Nanobody mutations at the surface of RsfS

The target is ribosomal silencing factor RsfS from Nitrospirota: MSVSESKAKALAVASAILDKKATDVLILHIAKLTSVADYLVIGSGDSERQARAMADHVGDVLTAQGHRPLSTEGASSAKWVVMDFGDVIVHIFQKDIREHYALERLWGDAGQIRLPEERAVKAAPPTRTATRPARTRKRV

The starting binder is a nanobody: EVQLVESGGGLVQAGGSLGLSCSASGLNIRYSILGWYRQAPGKQREFVARISHLGFTDYADTVKGRFTISRDNAKNTVYLQMNSLKPEDTAVYYCSSLTTDLEEYWGQGTLVTVSS

Backbone model:
Amino acid sequence: MSVSESKAKALAVASAILDKKATDVLILHIAKLTSVADYLVIGSGDSERQARAMADHVGDVLTAQGHRPLSTEGASSAKWVVMDFGDVIVHIFQKDIREHYALERLWGDAGQIRLPEERAVKAAPPTRTATRPARTRKRV
Amino acid sequence: EVQLVESGGGLVQAGGSLGLSCSASGLNIRYSILGWYRQAPGKQREFVARISHLGFTDYADTVKGRFTISRDNAKNTVYLQMNSLKPEDTAVYYCSSLTTDLEEYWGQGTLVTVSS
Repeated sequence: MSVSESKAKALAVASAILDKKATDVLILHIAKLTSVADYLVIGSGDSERQARAMADHVGDVLTAQGHRPLSTEGASSAKWVVMDFGDVIVHIFQKDIREHYALERLWGDAGQIRLPEERAVKAAPPTRTATRPARTRKRV
Repeated sequence: EVQLVESGGGLVQAGGSLGLSCSASGLNIRYSILGWYRQAPGKQREFVARISHLGFTDYADTVKGRFTISRDNAKNTVYLQMNSLKPEDTAVYYCSSLTTDLEEYWGQGTLVTVSS
């Protein structure tokens, strides 16, 4: 069923970016709000390198499932990466870019503040806690 | 060379309607965030409306319910439909484009005058 397949694809995307330690992860069901896509998956990284790693991993995971993106934009700078899989659209931001432009207001009515990082992690399969050793996320 | 060109400005009576358009060249707007801003004489430029590449919209409180932003990617154009116009809507209206590389482009503006 296409809705069921689109949801599974969105969940796989969310899991893939969480594997690369994405923060502020949201999955939004937007089919009732726009004809452009069924699901929007959003996540943030701390750096260009991390954002690029998240995008690459999403691409690898979904290609292994037989899903290739229709387009990928912004990957060279990795400040704001859009991966368009048709029914699922992925946004990967460097965290400061997401905050500076207030991009969460652009999710329409479904653009409510979504699950905090802790809730998003609990919704995914268990990973090792602290796979990022006590670095920088707790800025001094 | 990137250019954004606004059109559709003019004089309109209070309570009337006016449609603005902004055509882009040298830039494909498909993944840009597009917006409209305005500047009244002696005032700072202020946000009016923006639309994401997904079609989601955001409006200044002062225009909600009266203005509608839309986009047509095939025509490389963004629109602003302005209804129930008030004299305080008088301003030069500018379109803008923010690319995924965070480059901002601005049009030259089009004047909208709303008379009572």

The site combines a strand surface, including target Glu73, Trp80, Val82, Asp84 and His91, with a helical stretch bearing Tyr101, Arg105, Leu106 and Trp107. All three binder loops, CDR1 to CDR3, reach it. Numbering is sequential along each chain, without an antibody scheme. Every structure and every effect on binding here is computed, not measured. Each candidate mutates the running best, initially the starting nanobody, and is compared with it.

1. What follows from tyrosine in place of Leu98 and leucine in place of Thr100, CDR3 residues resting on target Tyr101 and Trp80 respectively? Prediction: The candidate underperforms in silico and is dropped. It cannot be placed reliably; added bulk at either position may crowd the interface.

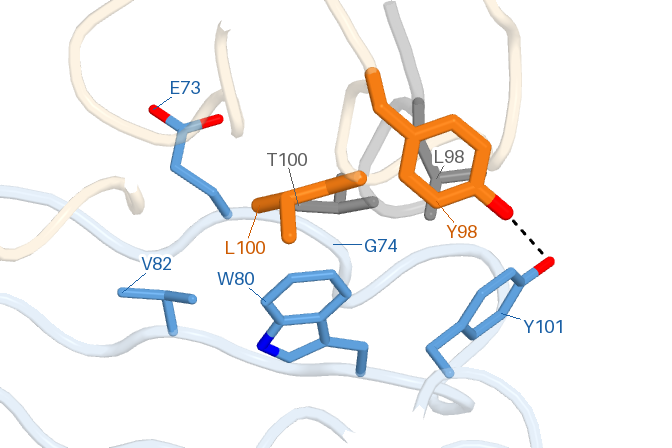
Tyr98 and Leu100 near target Tyr101 and Trp80, with old side chains gray, new ones orange and target residues blue. The close-ups each come from a single predicted structure, whose polar contacts are dashed; a bond that most other predictions lack is treated as absent in the text.

2. How does methionine fare in place of Thr57, a CDR2 residue that grazes target Arg105? Prediction: The mutation is neutral and is not kept. Methionine finds no lasting partner, suggesting this side chain contributes little.

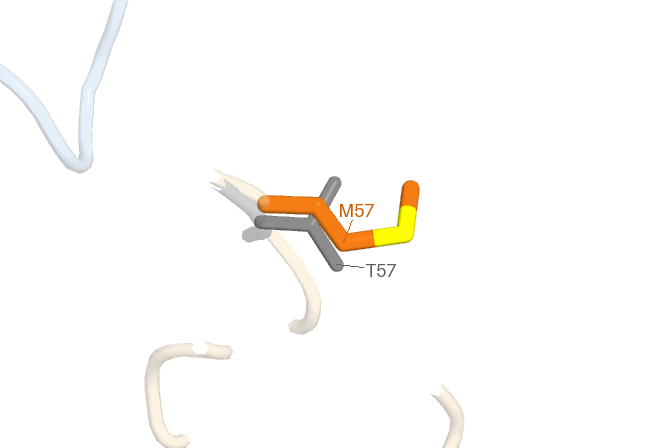
Methionine in place of Thr57, with no target residue close enough to draw.

3. What about tyrosine in place of Arg50 and arginine in place of Thr100? In CDR2, Arg50 hydrogen-bonds to the backbone of target Tyr101 and Ala102 and contacts Leu106, though it lies near the like-charged Arg105; Thr100 meets target Trp80. Prediction: The pair is expected to hurt and is discarded. No dependable pose emerges. Losing arginine's hydrogen bonds could outweigh any relief from repulsion, but either mutation may be responsible.

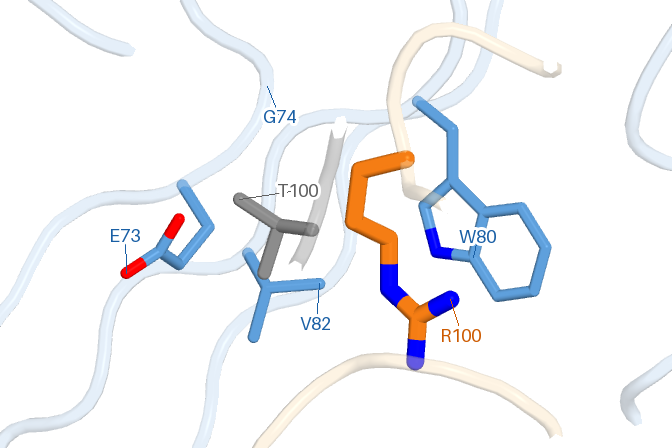
Arginine in place of Thr100, with target Glu73, Gly74, Trp80 and Val82.

4. What does glutamine do in place of Phe56, which lies in CDR2 against target Ile30, Leu33, Leu106 and Trp107? Prediction: The modelled interface holds level, and phenylalanine stays. The pose shifts, with glutamine contacting target Leu106 and Trp107 and hydrogen-bonding to the Leu106 backbone, perhaps offsetting lost hydrophobic contact.

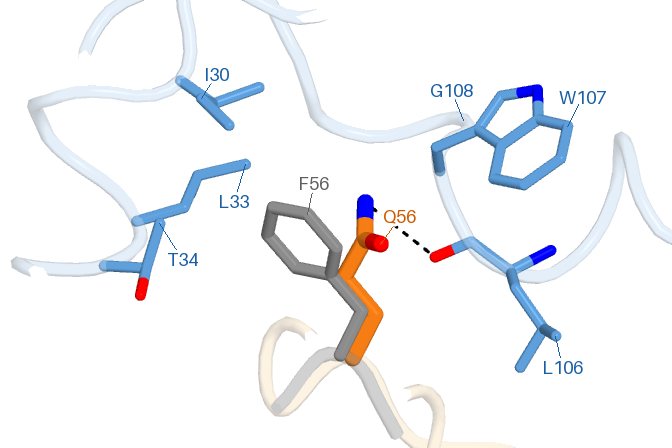
Glutamine in place of Phe56, with target Ile30, Leu33, Leu106 and Trp107.

5. What comes of threonine in place of Tyr31 and tyrosine in place of Leu98? CDR1's Tyr31 hydrogen-bonds to target Ser71 and lies against Glu73 and Val82; Leu98 meets target Tyr101. Prediction: The pair is deleterious and is set aside. Its placement is uncertain. Threonine may be too short for the ring's contacts, although Tyr98 also featured in candidate 1.

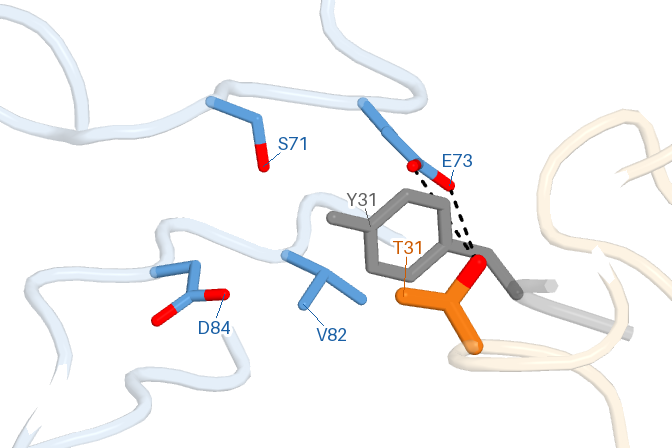
Threonine in place of Tyr31, with target Ser71, Glu73, Val82 and Asp84.

6. How about valine in place of Leu98 and methionine in place of Leu102? Both CDR3 leucines touch target Tyr101, and Leu102 also reaches Lys79 and Ile97. Prediction: Binding is expected to stay about the same, so neither is kept. The contacts persist and methionine adds target Trp80, suggesting some latitude among nonaromatic hydrophobic side chains.

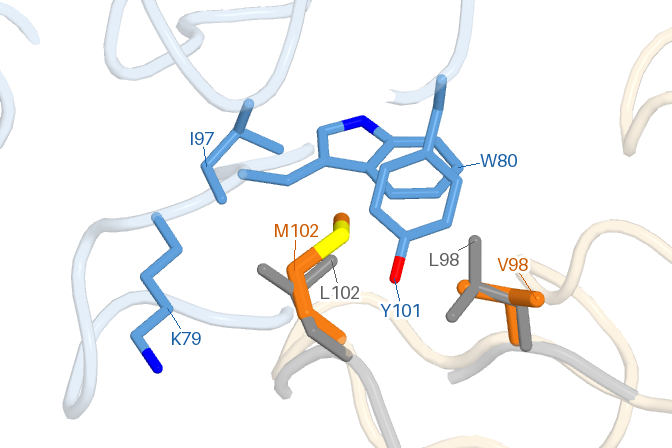
Val98 and Met102 with target Lys79, Trp80, Ile97 and Tyr101.

7. What is the effect of leucine in place of Ser52, a CDR2 residue against target Leu106? Prediction: This candidate outperforms in silico and becomes the running best. Leucine reaches target Trp107 as well as Leu106, probably filling hydrophobic space that serine leaves open. Binder Phe56 gains target Ala110, while binder His53 loses its packing against target His91.

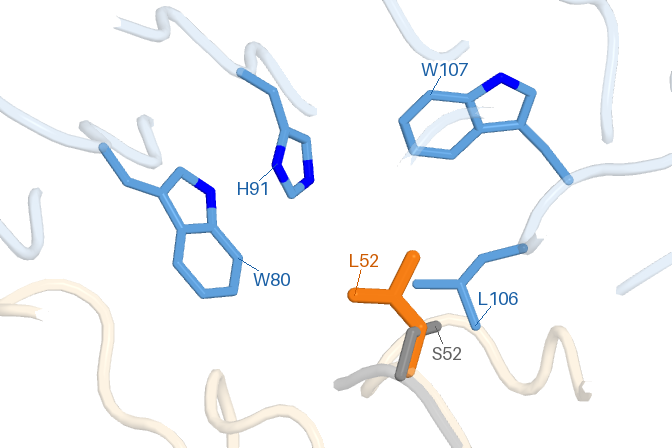
Leucine in place of Ser52, with target Trp80, His91, Leu106 and Trp107.

8. What happens with asparagine in place of Leu52, which contacts target Leu106 and Trp107, and isoleucine in place of Thr100, now against target Glu73 and Trp80? Prediction: The modelled interface deteriorates, and both are dropped. Isoleucine adds target Gly74 and Val82, but asparagine loses Trp107 and binder Leu54 loses target Ile30 and Ile89. A polar residue may suit position 52 poorly, though neither mutation is isolated.

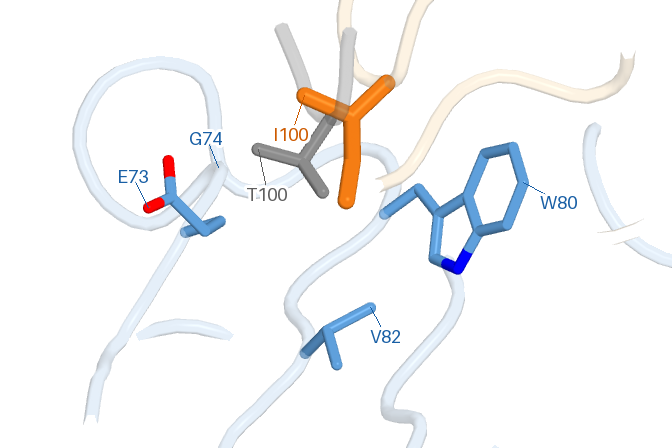
Isoleucine in place of Thr100, with target Glu73, Gly74, Trp80 and Val82.

9. What of lysine in place of Arg30, CDR1's salt-bridge partner for target Asp84, and isoleucine in place of Thr99, which skims target Trp80 from CDR3? Prediction: The pair is expected to hurt greatly and is discarded. No credible pose results. Lysine keeps the charge but lacks arginine's forked hydrogen-bonding group; isoleucine could equally be disturbing CDR3.

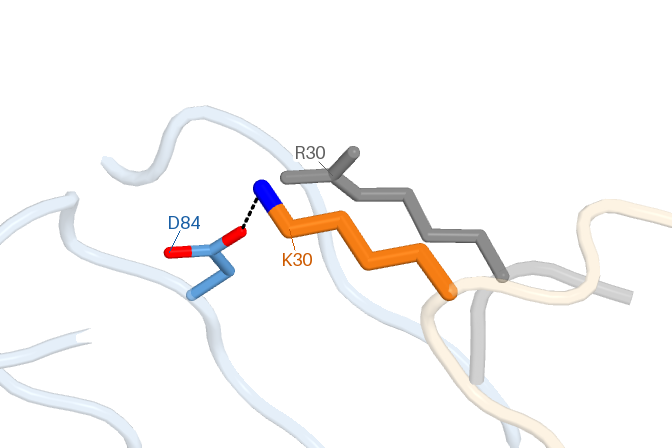
Lysine in place of Arg30, with target Asp84.

10. How does CDR2 respond to isoleucine in place of His53 and tryptophan in place of Asp58? Here His53 only brushes target Val36, Ile89 and His91, and Asp58 brushes target Arg105 and Leu106. Prediction: The candidate underperforms badly in silico and is dropped. Its docking is unresolved, and such light contacts do not explain so large a loss.

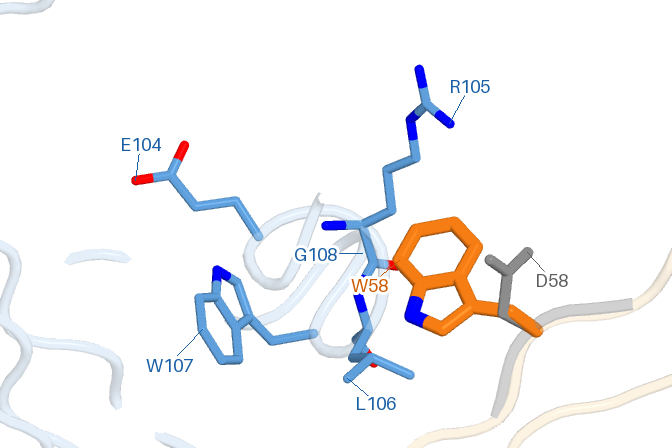
Tryptophan in place of Asp58, overlaid on the running best's pose, with target residues Glu104 to Gly108.

11. What does leucine alone do in place of Thr100, next to target Glu73 and Trp80? Prediction: It impairs modelled binding, so threonine stays. Leucine adds target Gly74 and Val82, while binder Leu54 loses target Ile30. More contact need not mean a better fit: the larger side chain may nudge the binder out of position.

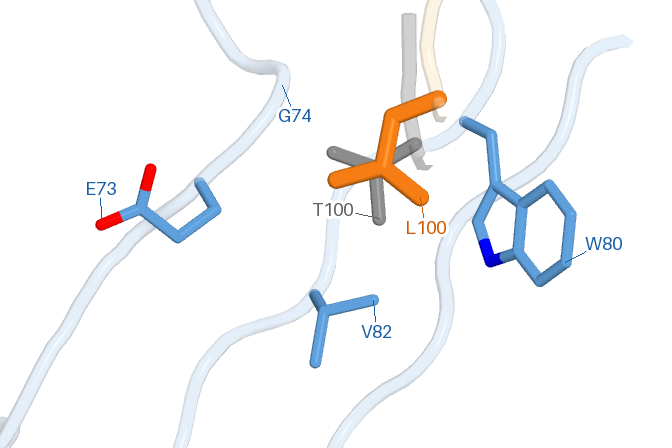
Leucine in place of Thr100, with target Glu73, Gly74, Trp80 and Val82.

12. What results from leucine in place of Phe56 and tyrosine in place of Leu102? Phe56 covers target Ile30, Leu33, Leu40, Leu106, Trp107 and Ala110; Leu102 meets target Lys79, Ile97 and Tyr101. Prediction: The modelled interface deteriorates sharply, and the pair is rejected. No trustworthy pose is found. Since position 56 tolerates glutamine, the rigid ring at 102 is the likelier cause.

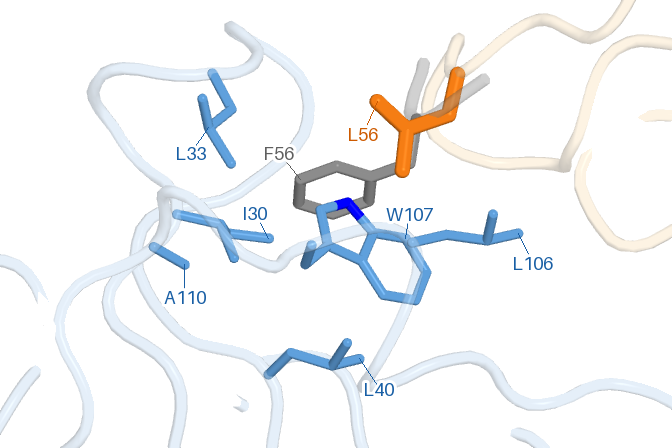
Leucine in place of Phe56, with target Ile30, Leu33, Leu40, Leu106, Trp107 and Ala110.

13. What about tyrosine in place of Ile33, CDR1's contact with target Trp80, and threonine in place of Leu98, beside target Tyr101? Prediction: The combination is strongly deleterious and goes no further. The binder has no convincing placement. Crowding at 33 or added polarity at 98 could be responsible.

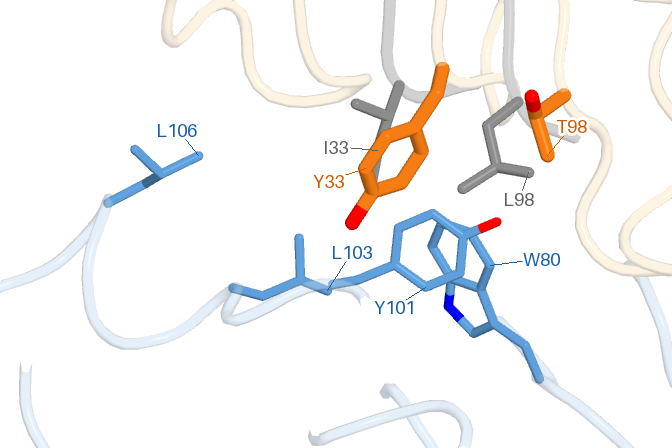
Tyr33 and Thr98 with target Trp80, Tyr101, Leu103 and Leu106.

14. How does proline fare in place of Leu52, against target Leu106 and Trp107? Prediction: It is expected to hurt, and leucine stays. Proline retains only Leu106, and binder Arg50 loses its hydrogen bonds to the backbone of target Tyr101 and Ala102. Shorter reach and a constrained backbone may both contribute.

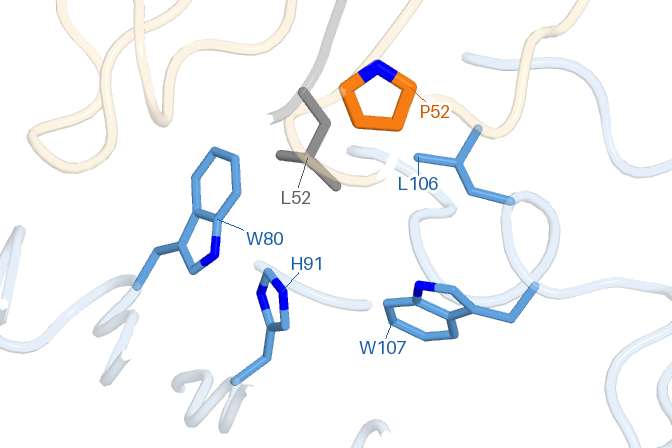
Proline in place of Leu52, with target Trp80, His91, Leu106 and Trp107.

15. What happens with leucine in place of Phe56, on the hydrophobic patch around target Trp107, and methionine in place of Thr57, which now grazes target Leu106? Prediction: The modelled interface improves, giving a new running best. Leucine contacts target Leu28, Leu40 and Trp107; methionine only skims Arg105 and Leu106. Binder Asp58 gains target Leu106, and the backbone of binder Tyr59 hydrogen-bonds to target Arg105. CDR2 may be settling closer to the helix, though neither mutation can be credited alone.

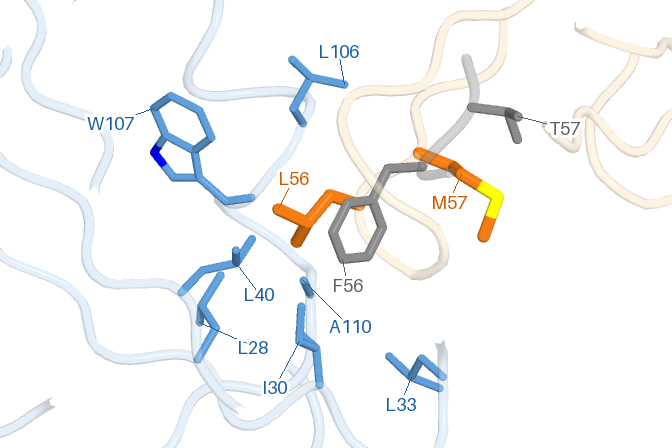
Leu56 and Met57 with target Leu28, Leu40, Leu106, Trp107 and their neighbors.

16. What does tryptophan alone do in place of Asp58, which contacts target Leu106 and forms a salt bridge with Arg105? Prediction: It severely impairs modelled binding, so aspartate remains. No reliable pose survives, plausibly because a bulky neutral ring replaces the charge partner of target Arg105. This may also account for candidate 10.

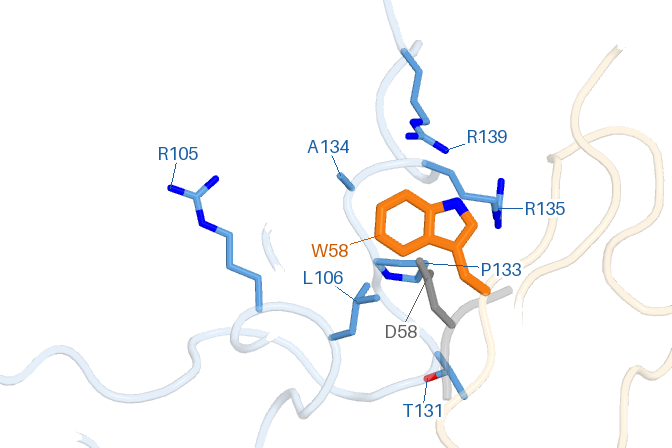
Tryptophan in place of Asp58, with target Arg105, Leu106 and residues near the target's C-terminus.

17. What is the effect of alanine in place of Ser32, a CDR1 residue that brushes target Trp80? Prediction: The mutation is beneficial and joins the running best. Alanine touches Trp80 just as lightly, while binder Met57 gains a backbone-to-backbone hydrogen bond with target Leu106. Local contacts do not explain the gain, which may be indirect.

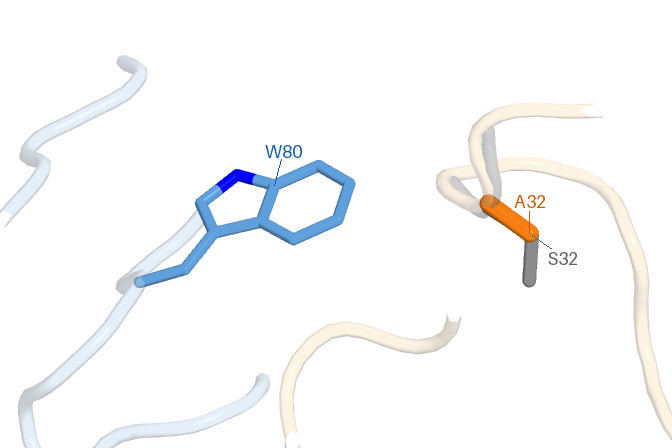
Alanine in place of Ser32, with target Trp80.

18. What follows from asparagine in place of Thr99, which grazes target Trp80, and isoleucine in place of Leu102, now against target Lys79 and Ile97? Prediction: The pair is expected to help, and both are kept. Asparagine stays peripheral, while isoleucine adds target Trp80 and Tyr101. Binder Asp101 regains a hydrogen bond to target Ser77, and binder Leu52 loses target Leu106. CDR3 may sit more snugly, but the two contributions are inseparable.

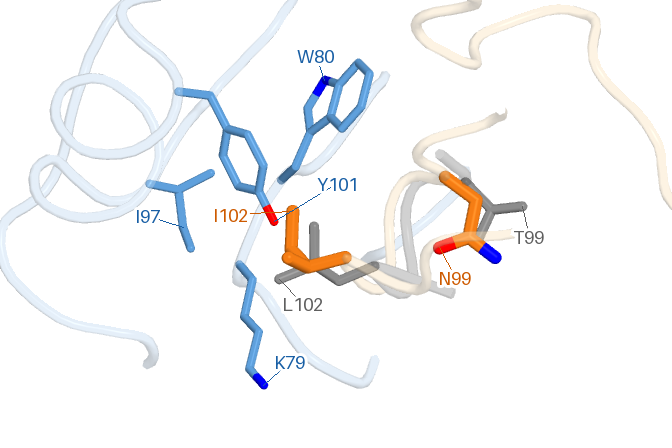
Asn99 and Ile102 with target Lys79, Trp80, Ile97 and Tyr101.

Candidate 18 is the overall best, carrying Ala32, Leu52, Leu56, Met57, Asn99 and Ile102. It far outperforms the start in silico, with a confidently modelled interface. Its sequence is: EVQLVESGGGLVQAGGSLGLSCSASGLNIRYAILGWYRQAPGKQREFVARILHLGLMDYADTVKGRFTISRDNAKNTVYLQMNSLKPEDTAVYYCSSLNTDIEEYWGQGTLVTVSS

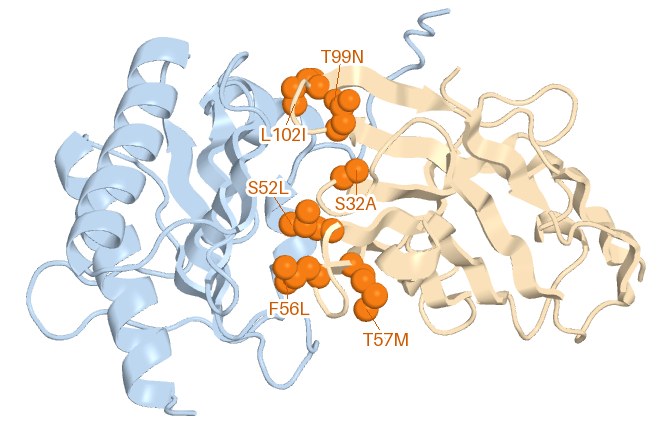
The final complex, with the target pale blue, the binder pale orange and mutated side chains as orange spheres.

For this target, the predictions favor aliphatic side chains around its aromatic residues. Binder Leu52 ends up against target Trp80 and His91, and Leu56 against target Leu28, Leu40 and Trp107. Binder Ile33, Leu98 and Ile102 together cover target Trp80 and Tyr101. Alanine is preferred to serine at binder position 32.

The favored design also keeps polar anchors: binder Tyr31 to target Ser71 and Asp84, binder Arg50 to the backbone of target Tyr101 and Ala102, binder His53 to target His91, and binder Asp58 to target Arg105. Backbone hydrogen bonds from binder positions 57 and 59 tie CDR2 to the target helix.

The predictions disfavor tryptophan at binder position 58, proline at 52 and leucine at 100, where the small threonine fares best. Tyrosine at 33, 98 or 102 and replacement of Arg30, Tyr31 or Arg50 also warrant caution, although that evidence comes only from paired mutations.